# Shaping a minibinder against mouse FKBP8

The starting design is a 94-residue minibinder that lays its first strand alongside a strand of its target, the FKBP-type domain of mouse peptidyl-prolyl cis-trans isomerase FKBP8. Nothing here is measured: the structures and outcomes alike are computed predictions.

Target sequence: GQVVTVHLQMSLENGTRVQEEPELAFTLGDCDVIQALDLSVPLMDVGETAMVTADSKYCYGPQGRSPYIPPHAALCLEVTLKTAE

Starting design: QNQLDDSQAITVYLSKKRFIRIIKELREIKKNKDWFSLELLSSDVNQRKKEPSFKFKEDQPPEIFEEKDGGMTINPVLRGEWVRLRLKLMPENQ

The predicted pose of the binder on its target:
Amino acid sequence: GQVVTVHLQMSLENGTRVQEEPELAFTLGDCDVIQALDLSVPLMDVGETAMVTADSKYCYGPQGRSPYIPPHAALCLEVTLKTAE
Amino acid sequence: QNQLDDSQAITVYLSKKRFIRIIKELREIKKNKDWFSLELLSSDVNQRKKEPSFKFKEDQPPEIFEEKDGGMTINPVLRGEWVRLRLKLMPENQ
């Protein structure tokens, strides 16, 4: 595991923003974050912004995340890789 | 998305430079039919890790498909489950 810091904007499929993390730090592969991040960030270069669309299986699944992410929600992520160690 | 394919996919839209590099690497892996470690994170010198982000098991052959639109689909098995990972070029016409 690399430790990375990203700027994350998270939206529902309809475009509704549900979460923003200007500086989210996590270790790749430690399952500290949703799989959509663990699987997409290794594909990026530092300083790059990627768009990710992911089925709920790779996000918050059948439980969702109250109050803004409903059960079974697919998400759209805008991810900027700020640092990688 | 009912009609688009795999409802259980992650699609990553990458910049042109990064997309070309990753596609090139995936073609080499497909050609050689080898195990691979997908540490494709940046050329940042402090993280040239060899630990795999994805690992294909020998009894579950790696699936790497080139799509008609130029993208690729990778079907790794992670924690005993298939994951469908689609790679596409980010739209740049804006």

Binder residues Ala9, Thr11 and Tyr13 pair backbone to backbone with target Asp55, Thr53 and Met51. Beside this seam, binder Ile10 and Val83 rest against target Leu39 and Tyr58, while binder Leu14, Arg18 and Ile22 gather around target Leu43. Each step makes replacements in the best design so far.

## Step 1: I10L/D44S

After I10L/D44S, does the binder hold the target more or less avidly?

Prediction: More avidly, it seems, and both replacements are carried forward.

In the first strand, Leu10 keeps isoleucine's contacts with target Leu39 and Tyr58 and adds Ala36 and Ala54. Branching farther from the backbone may help it fill this nonpolar pocket. Loop residue Ser44 hydrogen bonds to target Asp45 and Val46, where aspartate has no steady contact and might be repelled. Binder Arg84 also gains a backbone hydrogen bond to target Tyr58. Either replacement could be responsible.

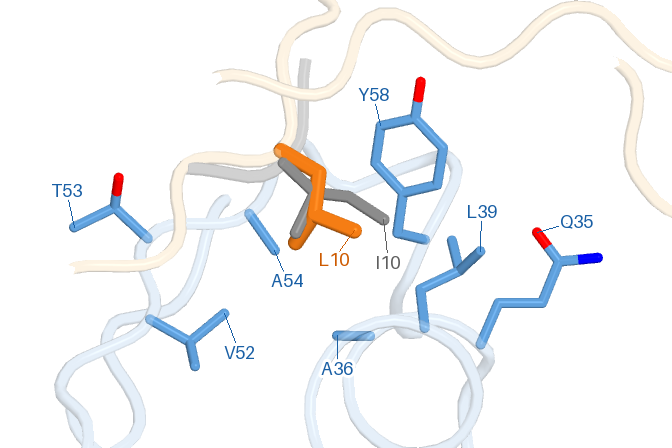
I10L, with the old side chain gray, the new one orange and target residues, including Ala36, Leu39, Ala54 and Tyr58, blue. The close-ups each come from a single predicted structure, whose polar contacts are dashed; the description keeps to bonds found in a majority of the models.

## Step 2: T11Y/V45K/K49H

Is T11Y/V45K/K49H an improvement over the best design so far?

Prediction: No, it is a large setback and is dropped.

Beforehand, Thr11 pairs with target Thr53, loop residue Val45 lies against target Gln2 and Val4, and Lys49 also meets that glutamine. Afterward, the binder cannot be placed reliably, so there are no new contacts to read. Putting a charge where valine packs is a plausible cost, but this step cannot separate the three replacements.

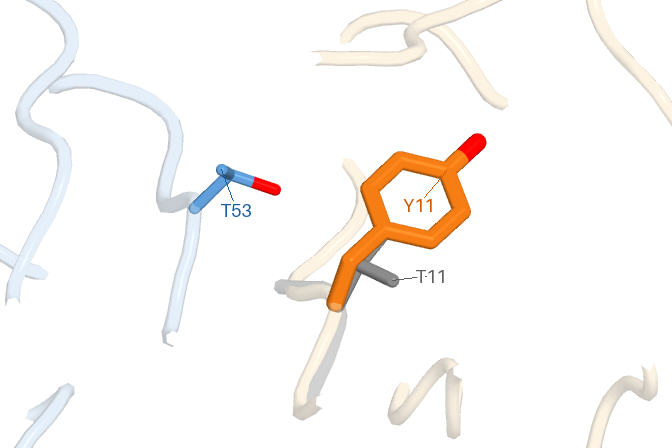
T11Y, shown with target Thr53.

## Step 3: P76F/L87I

Does P76F/L87I make a better binder than the best design so far?

Prediction: Yes, a far better one, and we keep both replacements.

In the fourth strand, Ile87 settles against target Leu43, which leucine only grazes. In the third, Phe76 brushes target Leu39, where proline has no lasting contact. Removing proline also restores a backbone NH, which may steady the strand. Elsewhere, binder Val45 gains target Val41 and Leu81, and binder Arg18 gains target Met44, although binder Ser44 loses its hydrogen bonds and Leu78 its packing. The interface seems to resettle, and the credit belongs to the pair.

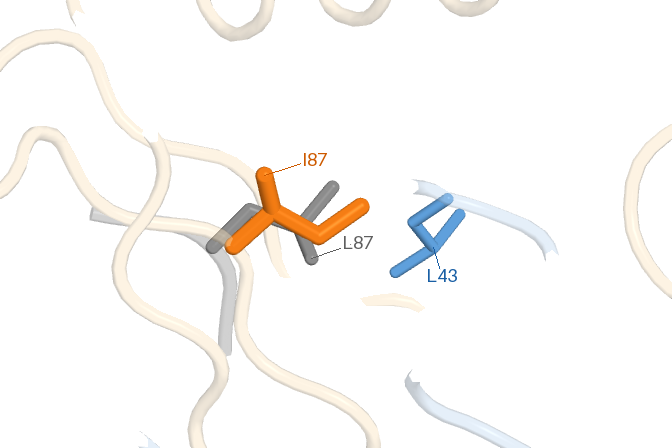
L87I, shown with target Leu43.

## Step 4: Q47H/W82F/I87L

Is Q47H/W82F/I87L likely to make the binder stickier?

Prediction: No, binding is likely unchanged, so we keep the step 3 design.

Loop position 47 has no steady partner either way. Phe82 retains tryptophan's hydrogen bond to target Lys57, made through the binder's backbone. Leu87 now packs against target Leu43 as isoleucine does, hinting that isoleucine is not essential to the previous gain. A new salt bridge from binder Arg21 to target Asp45 brings no evident benefit.

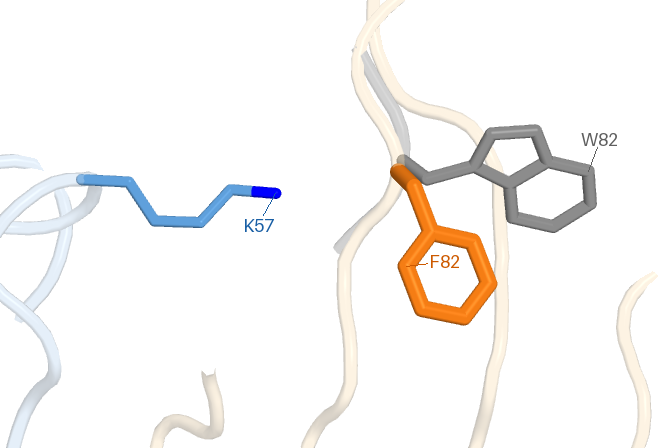
W82F, shown with target Lys57.

## Step 5: L41Y/Q47E/F76I

Compared with the best design so far, does L41Y/Q47E/F76I improve binding?

Prediction: No, binding declines, and the variant is set aside.

In the second helix, Tyr41 trades leucine's faint touch on target Pro42 for packing against Leu43. Glu47, like glutamine, finds no steady partner, and Ile76 loses the light contact with target Leu39. Tyrosine might crowd an already occupied patch, but the contacts do not clearly explain the decline.

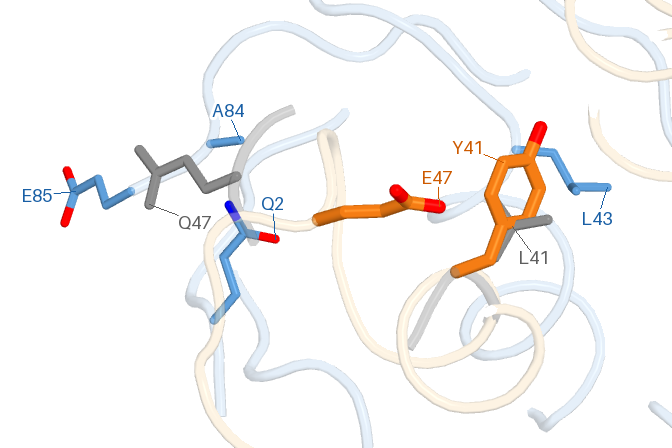
L41Y/Q47E, shown with target Gln2, Leu43, Ala84 and Glu85.

## Step 6: Q8N/S44N

With Q8N/S44N, is binding more avid or less?

Prediction: Apparently neither, and the replacements are not kept.

The shorter Asn8 gives up glutamine's packing against target Asp55 and Lys57 but preserves the backbone hydrogen bond to Tyr58. Asn44 only skims target Gln2, Leu28 and Pro42, whereas serine rests on Gln2. The packing lost from these polar loop residues seems to count for little.

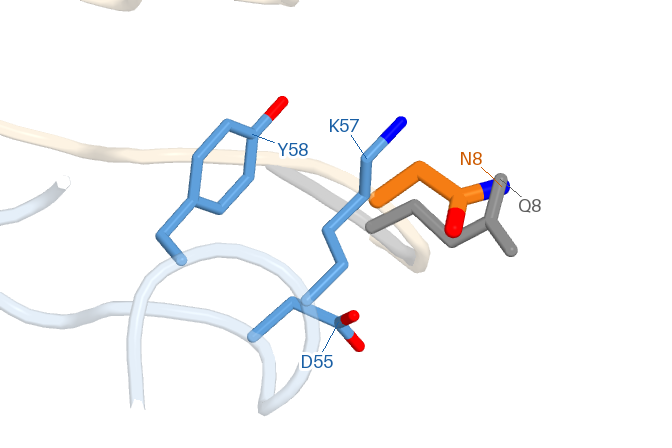
Q8N, shown with target Asp55, Lys57 and Tyr58.

## Step 7: K49A/W82P

Does K49A/W82P improve on the best design so far?

Prediction: No, it is on par, and the step 3 design stays.

Trimming loop residue Lys49 to alanine removes its contacts with target Gly1 and Gln2. In the fourth strand, Pro82 keeps the backbone hydrogen bond to target Lys57. Proline still has a carbonyl to accept such a bond, which may be why it can stand in for tryptophan.

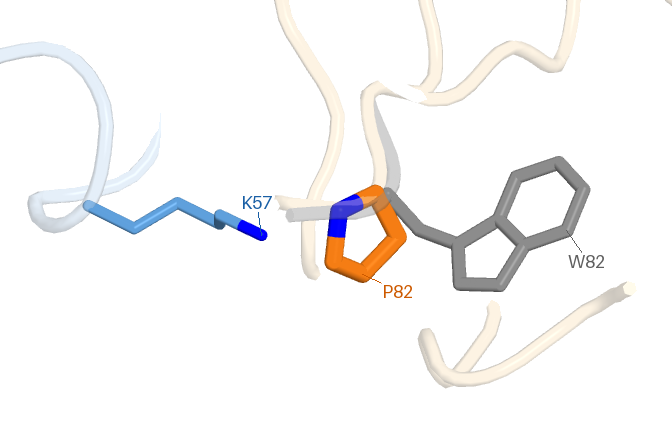
W82P, shown with target Lys57.

## Step 8: Q47G/K49A

Should we expect a stickier binder from Q47G/K49A?

Prediction: No, likely just the same, so neither replacement is adopted.

Glycine removes a loop side chain that has no stable contact, and Ala49 again lets go of target Gly1 and Gln2. Binder Arg79 picks up target Cys31. Both shortened side chains appear dispensable.

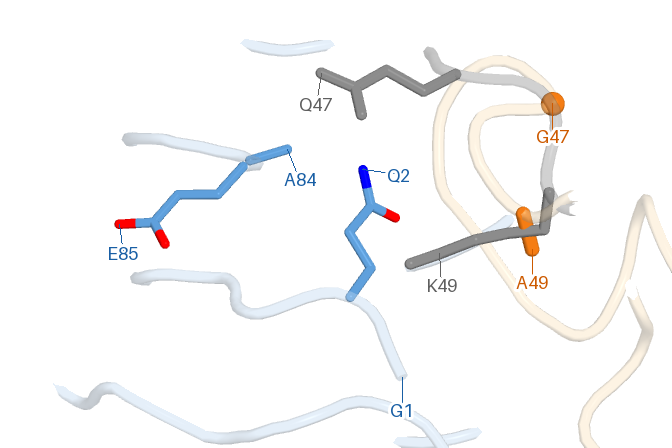
Q47G/K49A, shown with target Gly1, Gln2, Ala84 and Glu85.

## Step 9: Q8E/K49E

Is the Q8E/K49E version a better binder?

Prediction: No, it is level with the best design so far, which stays.

Glu8 keeps glutamine's contacts with target Asp55, Lys57 and Tyr58. Glu49 lies against target Gly1 and Gln2 just as lysine does. Tolerating that reversal suggests that the charge at binder position 49 matters little.

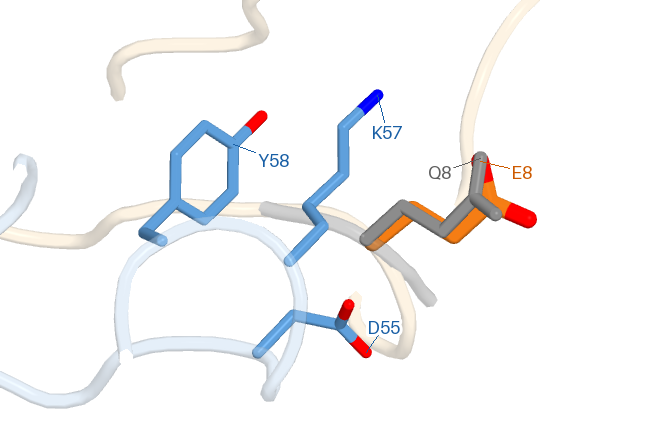
Q8E, shown with target Asp55, Lys57 and Tyr58.

## Step 10: I22P/Q94R

Set against the best design so far, does I22P/Q94R bind better?

Prediction: No, binding declines sharply, and the pair is discarded.

Ile22, in the first helix, presses against target Leu43, and proline loses that contact. The binder's last residue has no steady contact as either glutamine or arginine. Binder Val45 also loses its hydrogen bond to target Gln2 and its packing with Val41 and Leu81, and gains at binder Leu14 and Ser15 do not compensate. Proline disrupting the helix is the likelier cause, though it is not tested alone.

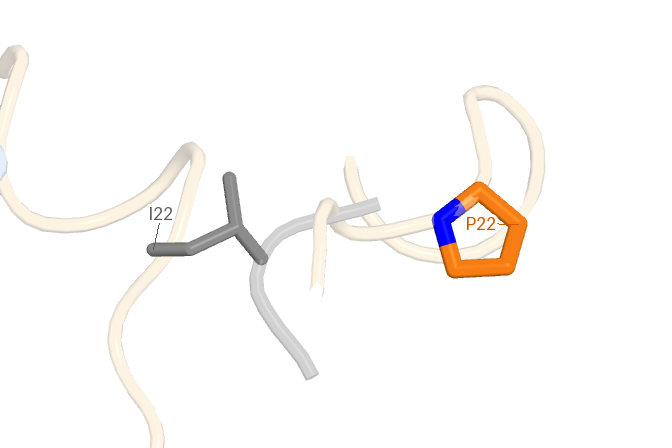
I22P, with the old binder laid onto the new pose and no target residue near enough to draw.

## Step 11: Y13T/V83M

After Y13T/V83M, is the target held more or less avidly?

Prediction: Binding looks unchanged, so we stay with the step 3 design.

Thr13 preserves both the backbone pairing and the packing with target Met51, so the aromatic ring seems unnecessary. In the fourth strand, Met83 keeps valine's contact with target Tyr58 but loses Leu39, which binder Phe76 now engages. Binder Arg21 gains a salt bridge to target Asp45, while binder Met90 leaves target Ala50. These shifts may offset one another.

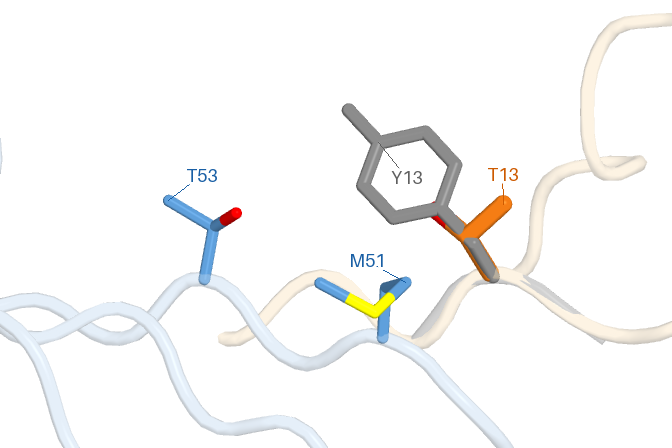
Y13T, shown with target Met51 and Thr53.

## Step 12: Q47K/V83M

Is Q47K/V83M an advance on the best design so far?

Prediction: No, it ranks about the same and is not kept.

Lys47 finds no lasting partner, just like glutamine. The longer Met83 exchanges target Leu39 for Gln35 while staying on Tyr58. Binder Phe76 again takes up target Leu39, and binder Leu10 adds target Val52, suggesting that nonpolar neighbors can share the job of covering this patch.

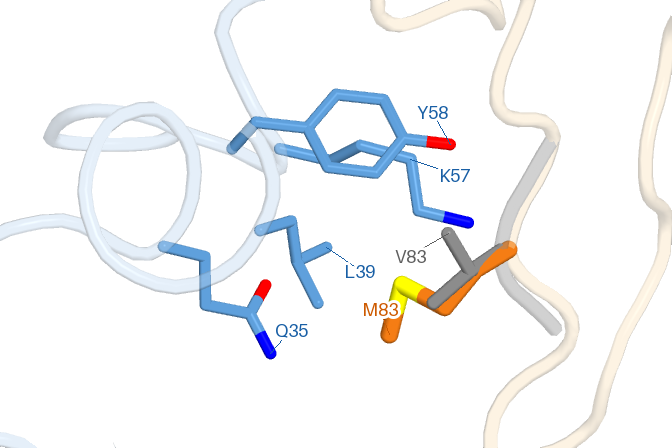
V83M, shown with target Gln35, Leu39, Lys57 and Tyr58.

## Step 13: Q8R/S42L/F76M

Is Q8R/S42L/F76M a better binder than the best design so far?

Prediction: Yes, it is the better binder, and all three replacements go forward.

Arg8 keeps glutamine's contacts and adds a salt bridge to target Asp55, a natural match for a long, positive side chain. In the second helix, Leu42 grazes target Asp38 and Pro42, as serine does, and also Leu43. Met76 loses the faint touch on target Leu39, but binder Leu78, Arg79 and Trp82 gain packing with target Leu39, Cys31 and Lys57, respectively. The salt bridge is an appealing explanation, although no variant isolates it.

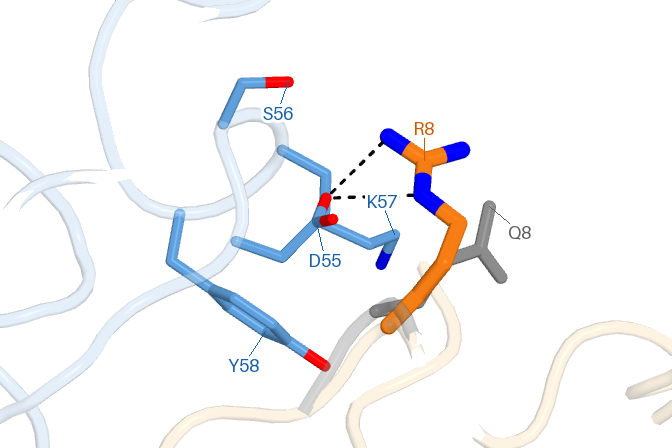
Q8R, shown with target Asp55, Ser56, Lys57 and Tyr58.

## Step 14: A9M/R84F

Is A9M/R84F likely to add stickiness?

Prediction: No, binding is likely unchanged, and the step 13 design stays.

Met9 retains alanine's backbone pairing with target Asp55, and Phe84 retains arginine's backbone hydrogen bond to target Tyr58. Both positions work through the main chain, which probably explains their tolerance. Binder Arg8 and Trp82 stop packing against target Lys57 at no evident cost.

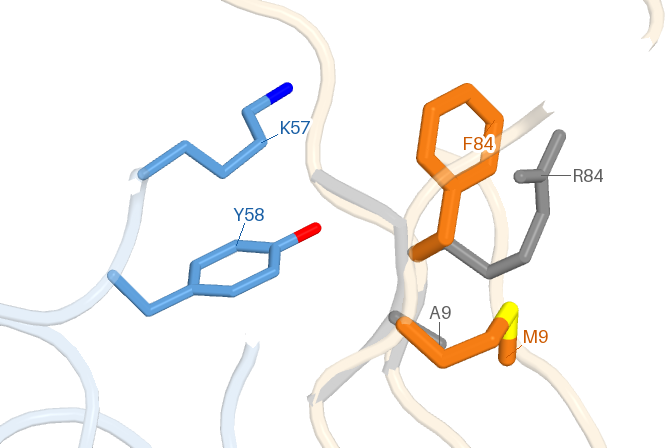
A9M/R84F, shown with target Lys57 and Tyr58.

## Step 15: V12L/R48H

Relative to the best design so far, does V12L/R48H strengthen binding?

Prediction: No, binding is on a par, and the pair is not adopted.

In the first strand, Leu12 keeps target Ser40 and Leu43 but loses Val52. Loop residue His48 nestles against target Gln2 and Glu85, which arginine hardly reaches, and hydrogen bonds to the latter's backbone. Binder Leu41 and Leu42 move onto target Leu43 as binder Leu85 leaves it. Contacts are rearranged without a net benefit.

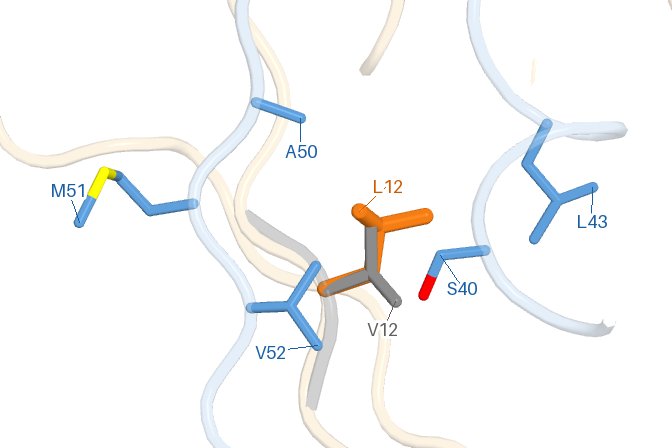
V12L, shown with target Ser40, Leu43, Ala50, Met51 and Val52.

## Step 16: Y13R/R79M

Does Y13R/R79M make binding more or less avid?

Prediction: Apparently neither, so the step 13 design remains.

Arg13 maintains tyrosine's pairing and packing with target Met51 and adds a hydrogen bond to Thr53. Loop residue Met79 loses arginine's hydrogen bond to the backbone of target Gly29 and only brushes Cys31. The gain and loss may cancel, or both may be minor.

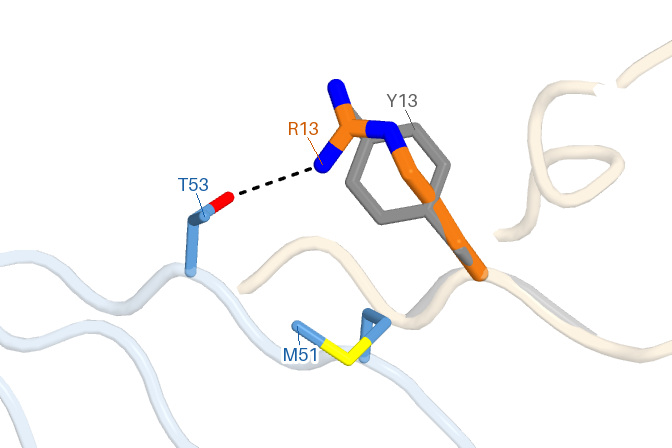
Y13R, shown with target Met51 and Thr53.

## Step 17: S7H/T11Y

Is S7H/T11Y an improvement over the best design so far?

Prediction: No, it is on par and is not carried forward.

Loop residue His7, like serine, scarcely meets target Asp55. Tyr11 preserves the backbone pairing with target Thr53 and also leans against it. Tyrosine is tolerated here, so the setback in step 2 more likely involves its companions. Since binder position 49 accepts alanine and glutamate, V45K is the main suspect, though the surrounding design differs.

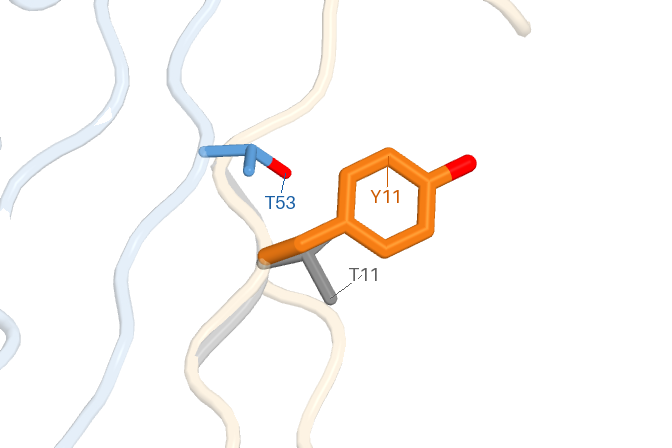
T11Y, shown with target Thr53.

## The resulting design and what the target wants

The best design overall comes from step 13. It carries I10L/D44S and L87I along with Q8R/S42L/P76M relative to the start, and is predicted to bind far better.

Final design: QNQLDDSRALTVYLSKKRFIRIIKELREIKKNKDWFSLELLLSSVNQRKKEPSFKFKEDQPPEIFEEKDGGMTINMVLRGEWVRLRIKLMPENQ

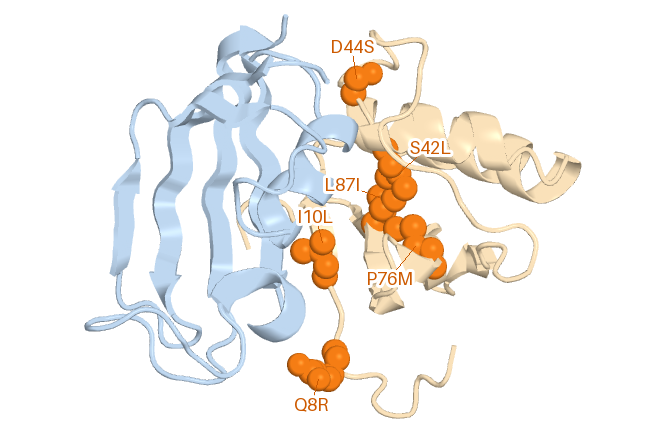
The whole final complex, with the target pale blue, the binder pale orange and the side chains that differ from the start as orange spheres.

The predictions favor a binder strand paired with target Met51, Thr53 and Asp55. Binder positions 9, 11 and 13 supply that pairing through the backbone and accept quite different side chains, as do positions 82 and 84 beside target Lys57 and Tyr58.

Around this seam, the favored designs cover target Leu39, Leu43 and Tyr58 with nonpolar side chains: leucine at binder position 10, isoleucine at 22, valine or leucine at 12, valine or methionine at 83, and isoleucine or leucine at 87. Binder Val45 meets another nonpolar patch at target Val41 and Leu81. At the rim, binder Arg8 and Arg18 face the acidic target residues Asp55 and Asp45, while binder positions 47 and 49 seem to offer little to gain.

With the caution that every replacement is tested in company, the predictions argue against proline in the helix at binder position 22 or the strand at 76, a charge at 45, and the combination L41Y/Q47E/F76I.